Tuning a nanobody against shikimate kinase

An arginine on a loop of Xanthomonadaceae shikimate kinase meets our starting nanobody with a salt bridge, a hydrogen bond and packing against a tryptophan. Around it, loops and helices mix greasy side chains with charged ones.

The target sequence: MGRSVRMAAFSRIKIAGMNPAPHLVLVGPMGAGKTSIGRRIAARLGLPFTDMDAAIEERAGTKVALIFEVEGEAGFRAREREMLAELLLHTPSGVIATGGGVVLDADNRRLLQAHAFVVHLDLGVDGQLERLARDRTRPLLQRPDREAVLHSLAGERGGLYAEIADLRFSTEGMAAHDAALRLARLVDGQWQRSEAAA

The starting nanobody: EVQLVESGGGVVQPGGSLRLSCAASGFTVRDYYMSWVRQAPGKGPEWVSSILGREGTILYADSVKGRFTISRDNSKNTLYLQMNSLRPEDTALYYCAKENVDLLESQYSSQGTLVTVSS

In silico complex, binder last:
């Protein structure tokens, strides 16, 4: 992009624990529990829940894996950007679970900071390996290099999750039910809900 | 459109060398986790080596350490596997793969390049 990327001077300034935002958004690595914990939190708060990858699939009429195969990563990232913008800017307040790579795009990070109370669901590589151990549909998890790959991803993405998070929550050693209960208490105390833009 | 085209396979005697190439188009090799995977007749896929992302961390399966070298040439957008001291058990169809780390899956070409090590 050869043009200035100056974002509007009207981006909200975030203050920890006092971020008025219309959406609660979960970010973090695969296996951290974004969908399972997000669904439970949404139910507890009486808010709609959206799994962003599922929403992308519904709009495209096909699975994310086929989107990657046919349109490549660039095609998927374009769809991810468009879906995130629609959810944050044009949808009633809700809880959104995101894919692990949503934070790679700087525009996505700016939108999240401006329109969401962002929860970073943190999980170490050992926890990821344990939770994903039974997923036989993912050949990469069955390979000897799986741990090194997850460590490399954590190194590349971990700072990006931390950069935008209003709340960092470890799911290490917790079942999804227990994690959701603990996180709900923290969210009740820290998330200042505001109205979604119409 | 993502394409991966492997070449450089052939028939060699034990102890010989081959260099495999994987020409990529539709994406920048340096930006992705890239791997070599092989499949011997009647066996499942076996991971051989990876080069991870822009930082270029390199990993090898124990069976090939010290004999194989993965590399990439960013100006040609090409991944390489230099195979030295080849053994009959290295006989396989070799694929390069672009790893999809968001799905924890691999994207292979359908072709591969055949390496046969025969005494």
């Amino acid at each position: 992009m050869g043009r200035s990327v100056r974002m509007a001077a009207f981006s909200r300034i975030k203050i920890a624990g006092m971020n008025p935002a219309p959406h609660l958004v979960l970010v973090g690595p695969m296996g951290a529990g974004k969908t399972s914990i997000g669904r439970r939190i949404a139910a507890r708060l009486g808010l709609p829940f959206t799994d962003m990858d599922a929403a992308i699939e519904e709009r495209a009429g096909t699975k994310v894996a086929l989107i990657f195969e046919v349109e490549g990563e660039a095609g998927f990232r374009a769809r991810e950007r468009e879906m995130l913008a629609e959810l944050l800017l044009h949808t009633p307040s809700g809880v959104i679970a995101t894919g692990g790579g949503v934070v790679l795009d700087a525009d996505n990070r700016r939108l999240l900071q401006a329109h969401a109370f962002v929860v970073h669901l943190d999980l170490g590589v050992d926890g990821q390996l344990e939770r994903l151990a039974r997923d036989r549909t993912r050949p990469l998890l069955q390979r000897p290099d799986r741990e090194a790959v997850l460590h490399s991803l954590a190194g590349e993405r971990g700072g990006l999750y931390a950069e935008i998070a209003d709340l960092r929550f470890s799911t290490e050693g917790m079942a999804a039910h227990d994690a959701a209960l603990r996180l709900a208490r923290l969210v009740d105390g820290q998330w200042q809900r505001s109205e979604a833009a119409a | 459109e993502v394409q991966l085209v492997e070449s450089g396979g052939g028939v060699v005697q034990p102890g010989g060398s081959l260099r495999l190439s994987c020409a990529a188009s539709g994406f920048t090799v340096r930006d992705y986790y890239m791997s070599w995977v092989r499949q011997a007749p009647g066996k499942g896929p076996e991971w051989v080596s990876s080069i991870l992302g822009r930082e270029g961390t390199i990993l090898y399966a124990d069976s090939v350490k010290g004999r194989f070298t993965i590399s990439r040439d960013n100006s040609k957008n090409t991944l390489y596997l230099q195979m030295n001291s080849l053994r009959p058990e290295d006989t396989a169809l070799y694929y390069c793969a672009k790893e999809n780390v968001d799905l924890l899956e691999s994207q292979y070409s359908s072709q591969g390049t055949l390496v046969t090590v025969s005494s």

That arginine is target R143, and its binder partners are E99, S35 and W47. Numbering runs sequentially along each chain, with no antibody scheme. Each step mutates the best design so far. The structures, and every verdict on whether binding rises or falls, are computed rather than measured.

Problem: True or false: relative to the starting design, D31N with G56D would favor binding.

Solution: True, by prediction, and both mutations carry forward. The binder loses a negative charge in CDR1, its first binding loop, and gains one in CDR2. Neither position holds a lasting contact with the target before or after, so contacts don't explain the gain.

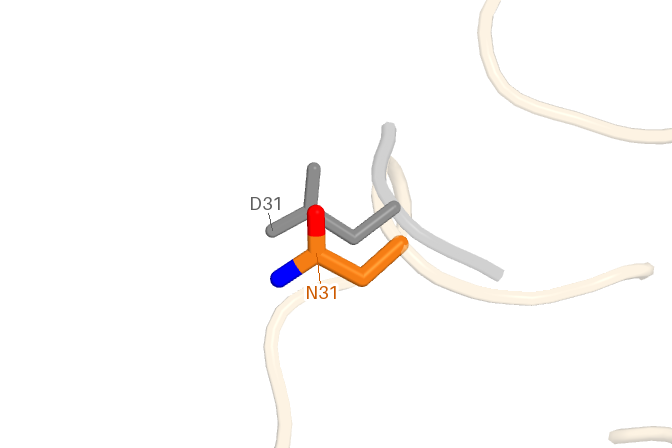
D31N, with the old side chain gray and the new one orange; target residues, blue in close-ups, are too distant to appear here. Only one of the repeated predictions is pictured each time, with dashes for its possible hydrogen bonds; the text counts only contacts that most of the models share.

Problem: Would swapping the best design so far for the Y33L, G53R variant improve our hit?

Solution: No, it is a predicted setback. Binder Y33 rests against a target helix at V149, S152 and E156, hydrogen bonding to S152, E156 and the L153 backbone. Leucine keeps only the V149 packing, which binder L52 now loses. The new R53 forms a salt bridge with target E156, apparently too little compensation.

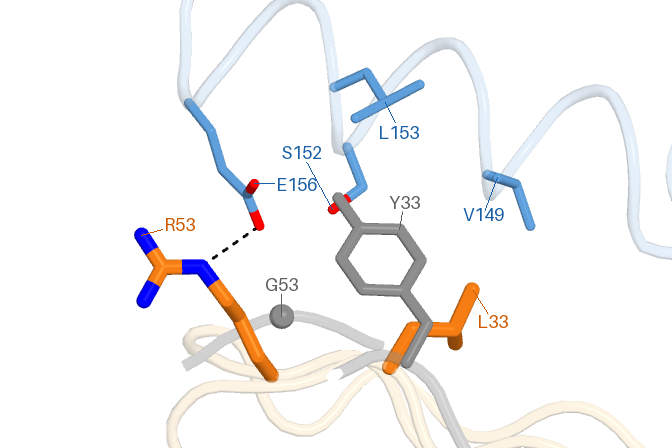
Y33L and G53R beside target V149, S152, L153 and E156.

Problem: Might the E99M, Q107S variant be expected to bind more poorly?

Solution: Yes, far poorer binding is expected, and the variant cannot be placed reliably on the target. In CDR3, binder E99 lies against target L140 and pairs with R143, while Q107 only grazes target E69. Neutral methionine cannot form that salt bridge, a plausible cause, though neither mutation is tested alone.

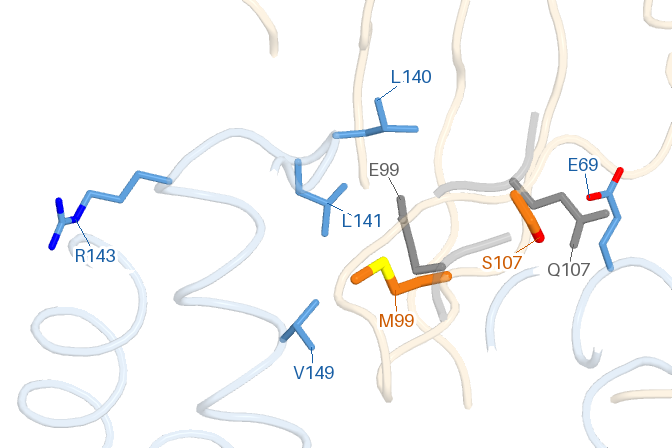
E99M and Q107S with target E69, L140 and R143.

Problem: How would binding shift if the binder took on L59F?

Solution: It is predicted to weaken sharply. Binder L59, just past CDR2, nestles against target D145 and A148. With phenylalanine, no dependable binding arrangement emerges. The rigid ring may be too large for a spot that leucine fits.

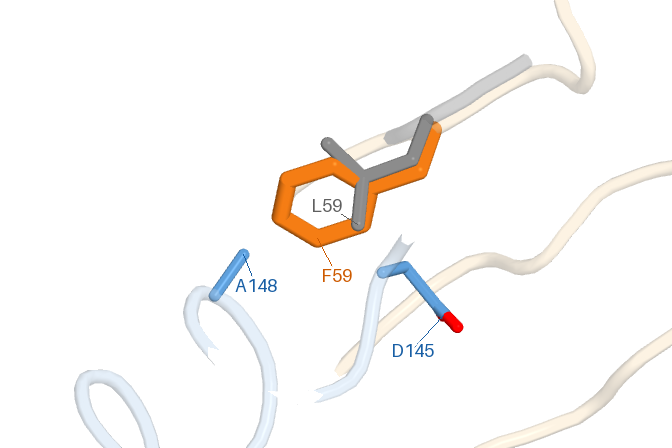
L59F next to target D145 and A148.

Problem: True or false: relative to the best design so far, Y32V with S50Y would favor binding.

Solution: False; the pair is predicted to disfavor it strongly, leaving the complex uncertain. Binder Y32 touches and hydrogen bonds to target E73, and binder S50 hydrogen bonds to target D145. Valine cannot make the first bond, and a bulky tyrosine may crowd the site of the second.

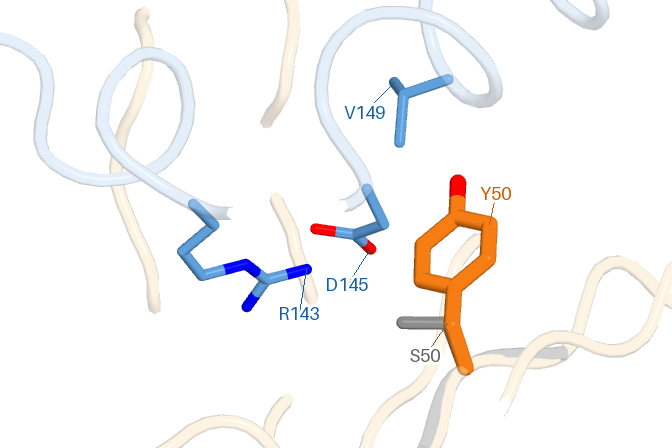
S50Y laid onto the earlier design's pose, near target R143, D145 and V149.

Problem: Would trading the best design so far for the Y33Q, G53N variant improve our hit?

Solution: No, it is a large computed setback, with no trustworthy structure. Glutamine can hydrogen bond, but lacks the ring that binder Y33 lays against the target helix. Asparagine adds bulk where G53 just brushes target S152 and E156. Either could spoil the fit.

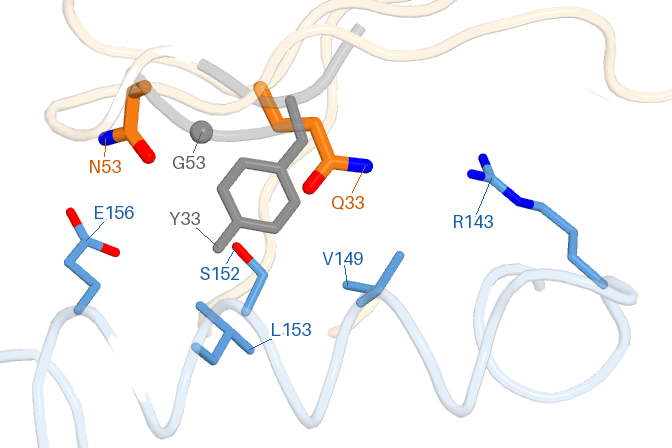
Y33Q and G53N facing target V149, S152, L153 and E156.

Problem: Might the Y33V, L104V variant be expected to bind more poorly?

Solution: Yes, much poorer binding is expected, and the binder's position becomes unclear. Binder L104, in CDR3, sits among target M30, R138, L140 and L141, a largely greasy pocket. Valine probably reaches less far into it, and at position 33 it gives up tyrosine's hydrogen bonds. The effects cannot be separated here.

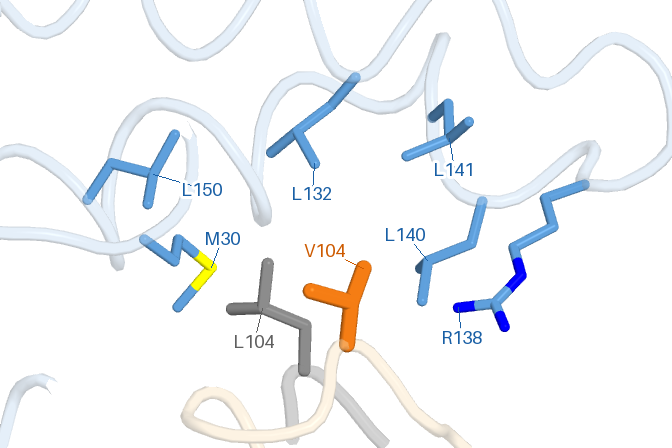
L104V among target M30, R138, L140, L141 and L150.

Problem: How would binding shift if the binder took on N31D and E105I?

Solution: It is predicted to strengthen, making this the best design so far. Binder E105 only skims target A65 and L140, whereas I105 settles against target P139. Binder D102 also gains packing with target F68. A nonpolar side chain plausibly suits the proline ring better than a charged one. Position 31 returns to aspartate, still without a stable contact, though it may contribute.

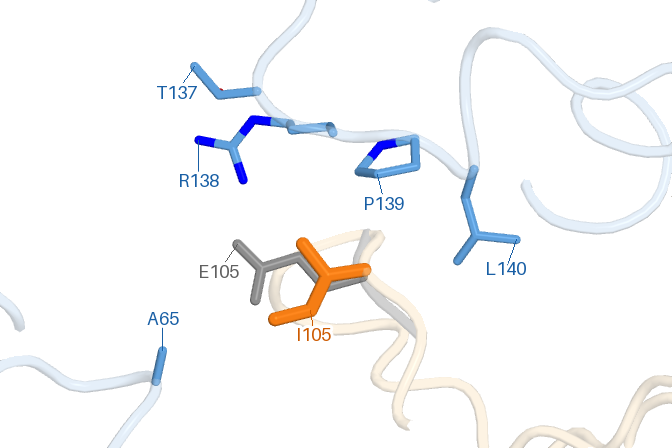
E105I near target A65, P139 and L140.

Problem: True or false: adding Y33A and N100R would favor binding.

Solution: False; predicted binding falls steeply, and no convincing complex forms. Alanine strips away the ring and hydroxyl that binder Y33 uses on the target helix. Arginine puts a long, charged chain where the compact N100 leans on target F68. Both could hurt.

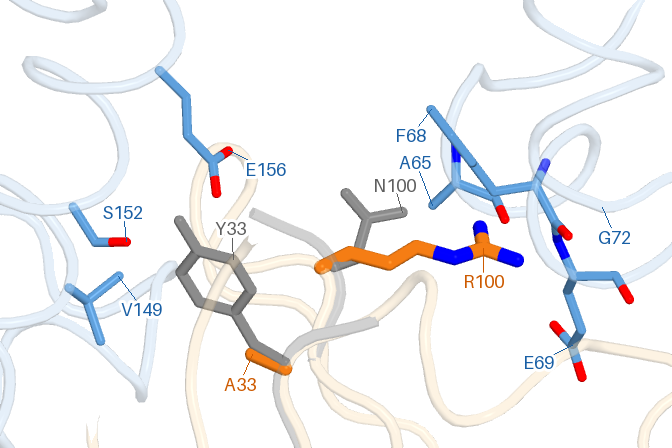
Y33A and N100R laid onto the earlier design's pose, with target F68, V149, S152 and E156.

Problem: Would switching to the L103V, S106D variant improve our hit?

Solution: No, the prediction is a major setback, with the docking left in doubt. Binder L103 covers target V64, A65 and F68, while its backbone hydrogen bonds to target R138. Valine may be too short for that hydrophobic patch. S106D also adds a charge where serine lightly touches target L140 and R143, so the blame could be shared.

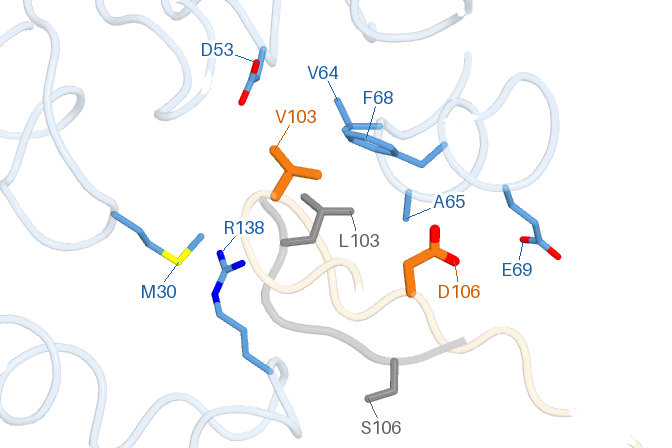
L103V and S106D laid onto the earlier design's pose, with target V64, A65, F68 and R138.

Problem: Might the I105F, Q107L variant be expected to bind more poorly?

Solution: Yes, far weaker binding is expected. Binder F105 still meets target P139, and position 107 has no persistent contact either way. Binder L104 does lose the packing it has by now with target L150. That hints at a shifted loop, but the contacts hardly explain so large a drop.

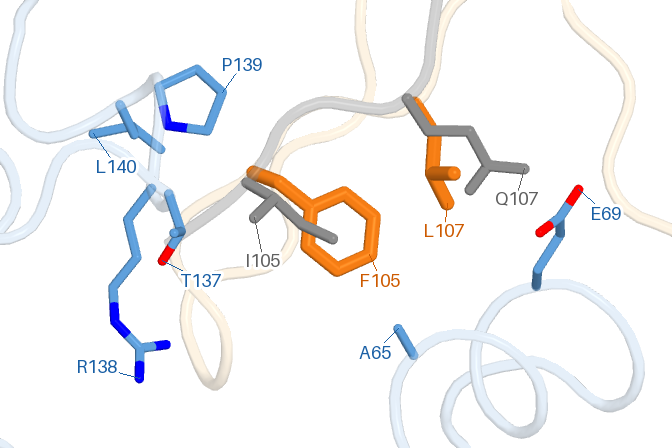
I105F and Q107L near target A65, E69, P139 and L140.

Problem: How would binding shift if the binder took on V101L and S106D?

Solution: It is predicted to weaken greatly, with no reliable placement. Binder V101 fits against target L153, and leucine may overfill that space. S106D appears in another losing pair despite the positive target R143 nearby, but its own effect remains unknown.

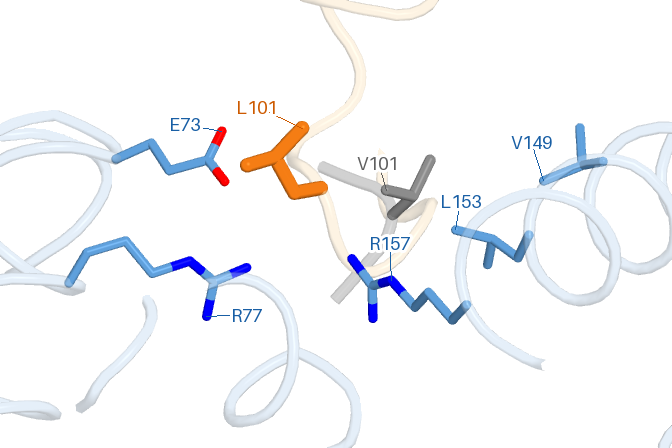
V101L laid onto the earlier design's pose, near target V149, L153 and R157.

Problem: True or false: relative to the best design so far, S35D with L104F would favor binding.

Solution: False; modelled binding is far worse, and the bound structure is unresolved. Binder S35 hydrogen bonds to target R143. Aspartate looks like a natural partner for arginine, but might repel binder E99, which already pairs with it. Phenylalanine, meanwhile, may not fit the pocket that holds binder L104.

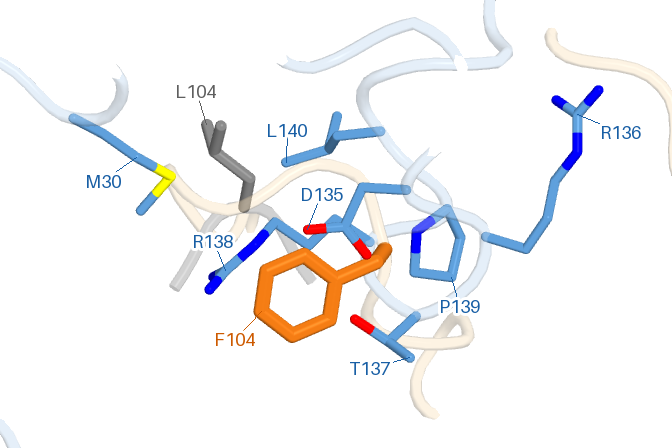
L104F laid onto the earlier design's pose, with target M30, R138, P139 and L140.

Problem: Would swapping the best design so far for the Y32S variant improve our hit?

Solution: Yes, it is a predicted improvement, and it is kept. Serine gives up tyrosine's packing against target E73 and finds no regular partner. The gains come elsewhere: binder Y33 packs against target L153, binder Q107 meets target F68, and binder Y108 hydrogen bonds to the F68 backbone. Removing the ring may let the binder seat more closely. This also casts suspicion on S50Y in the earlier pair, although that step put valine at 32.

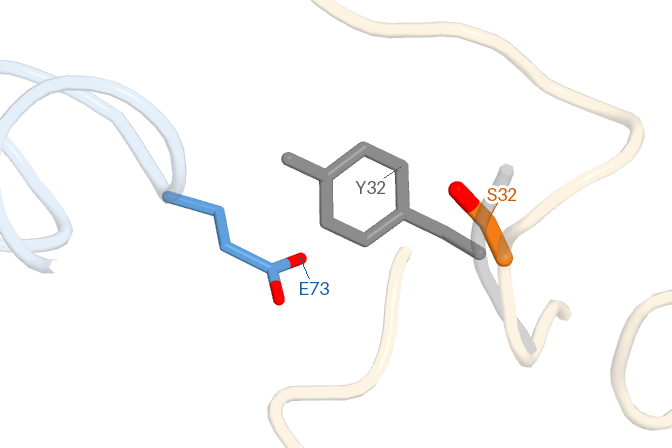
Y32S beside target E73.

Problem: Might the L104I variant be expected to bind more poorly?

Solution: Yes, much poorer binding is expected. Isoleucine still touches target M30, R138 and L141 and adds packing with L140, but loses leucine's reach to L150 and its backbone-to-backbone hydrogen bond with L140. Binder S50 also loses a hydrogen bond to target R143. The side chains are isomers, so shape seems to matter: isoleucine branches closer to the backbone and may displace the loop.

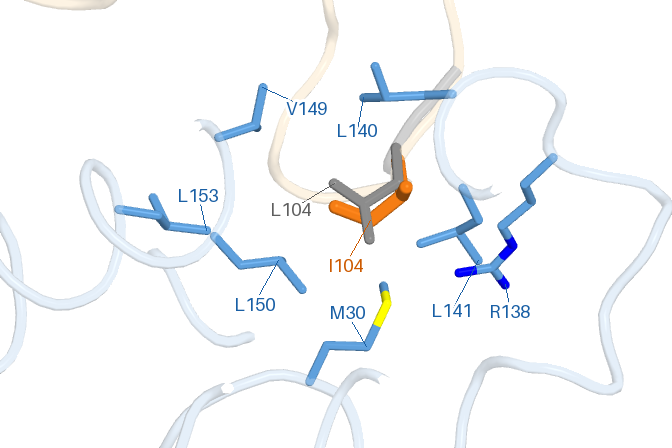
L104I among target M30, R138, L140, L141 and L150.

The best design overall carries Y32S, G56D and E105I. It is predicted to bind far better than the start, with a confidently modelled interface.

The final nanobody: EVQLVESGGGVVQPGGSLRLSCAASGFTVRDSYMSWVRQAPGKGPEWVSSILGREDTILYADSVKGRFTISRDNSKNTLYLQMNSLRPEDTALYYCAKENVDLLISQYSSQGTLVTVSS

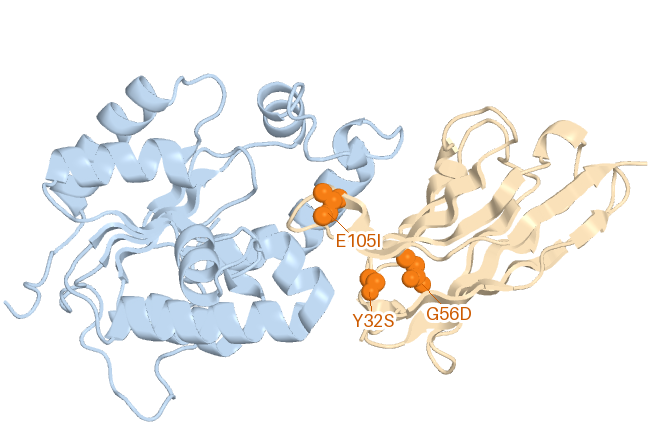
The final complex, with the target pale blue, the binder pale orange and side chains that differ from the start as orange spheres.

So what does this target want? The predictions favor a hydrophobic CDR3 of well-matched shape: binder V101 on target L153, L103 on the target's V64, A65 and F68, L104 in the pocket around target M30 and L141, and I105 on target P139. Leucine at 104 has the most direct support.

They also favor keeping the polar partners. Binder E99, S35 and S50 engage target R143, with binder W47 packed against it, and binder D102 pairs with target R77 and R157, though W47 and D102 are never varied. Binder Y33 offers both ring and hydroxyl to the target helix around S152, while position 32 does better as a small serine.

The mutations to avoid, by prediction, are L59F and L104I. Replacing binder Y33 or E99, shortening L103, enlarging S50, N100 or V101, and putting aspartate at 35 or 106 also look risky, though that evidence comes only from paired mutations.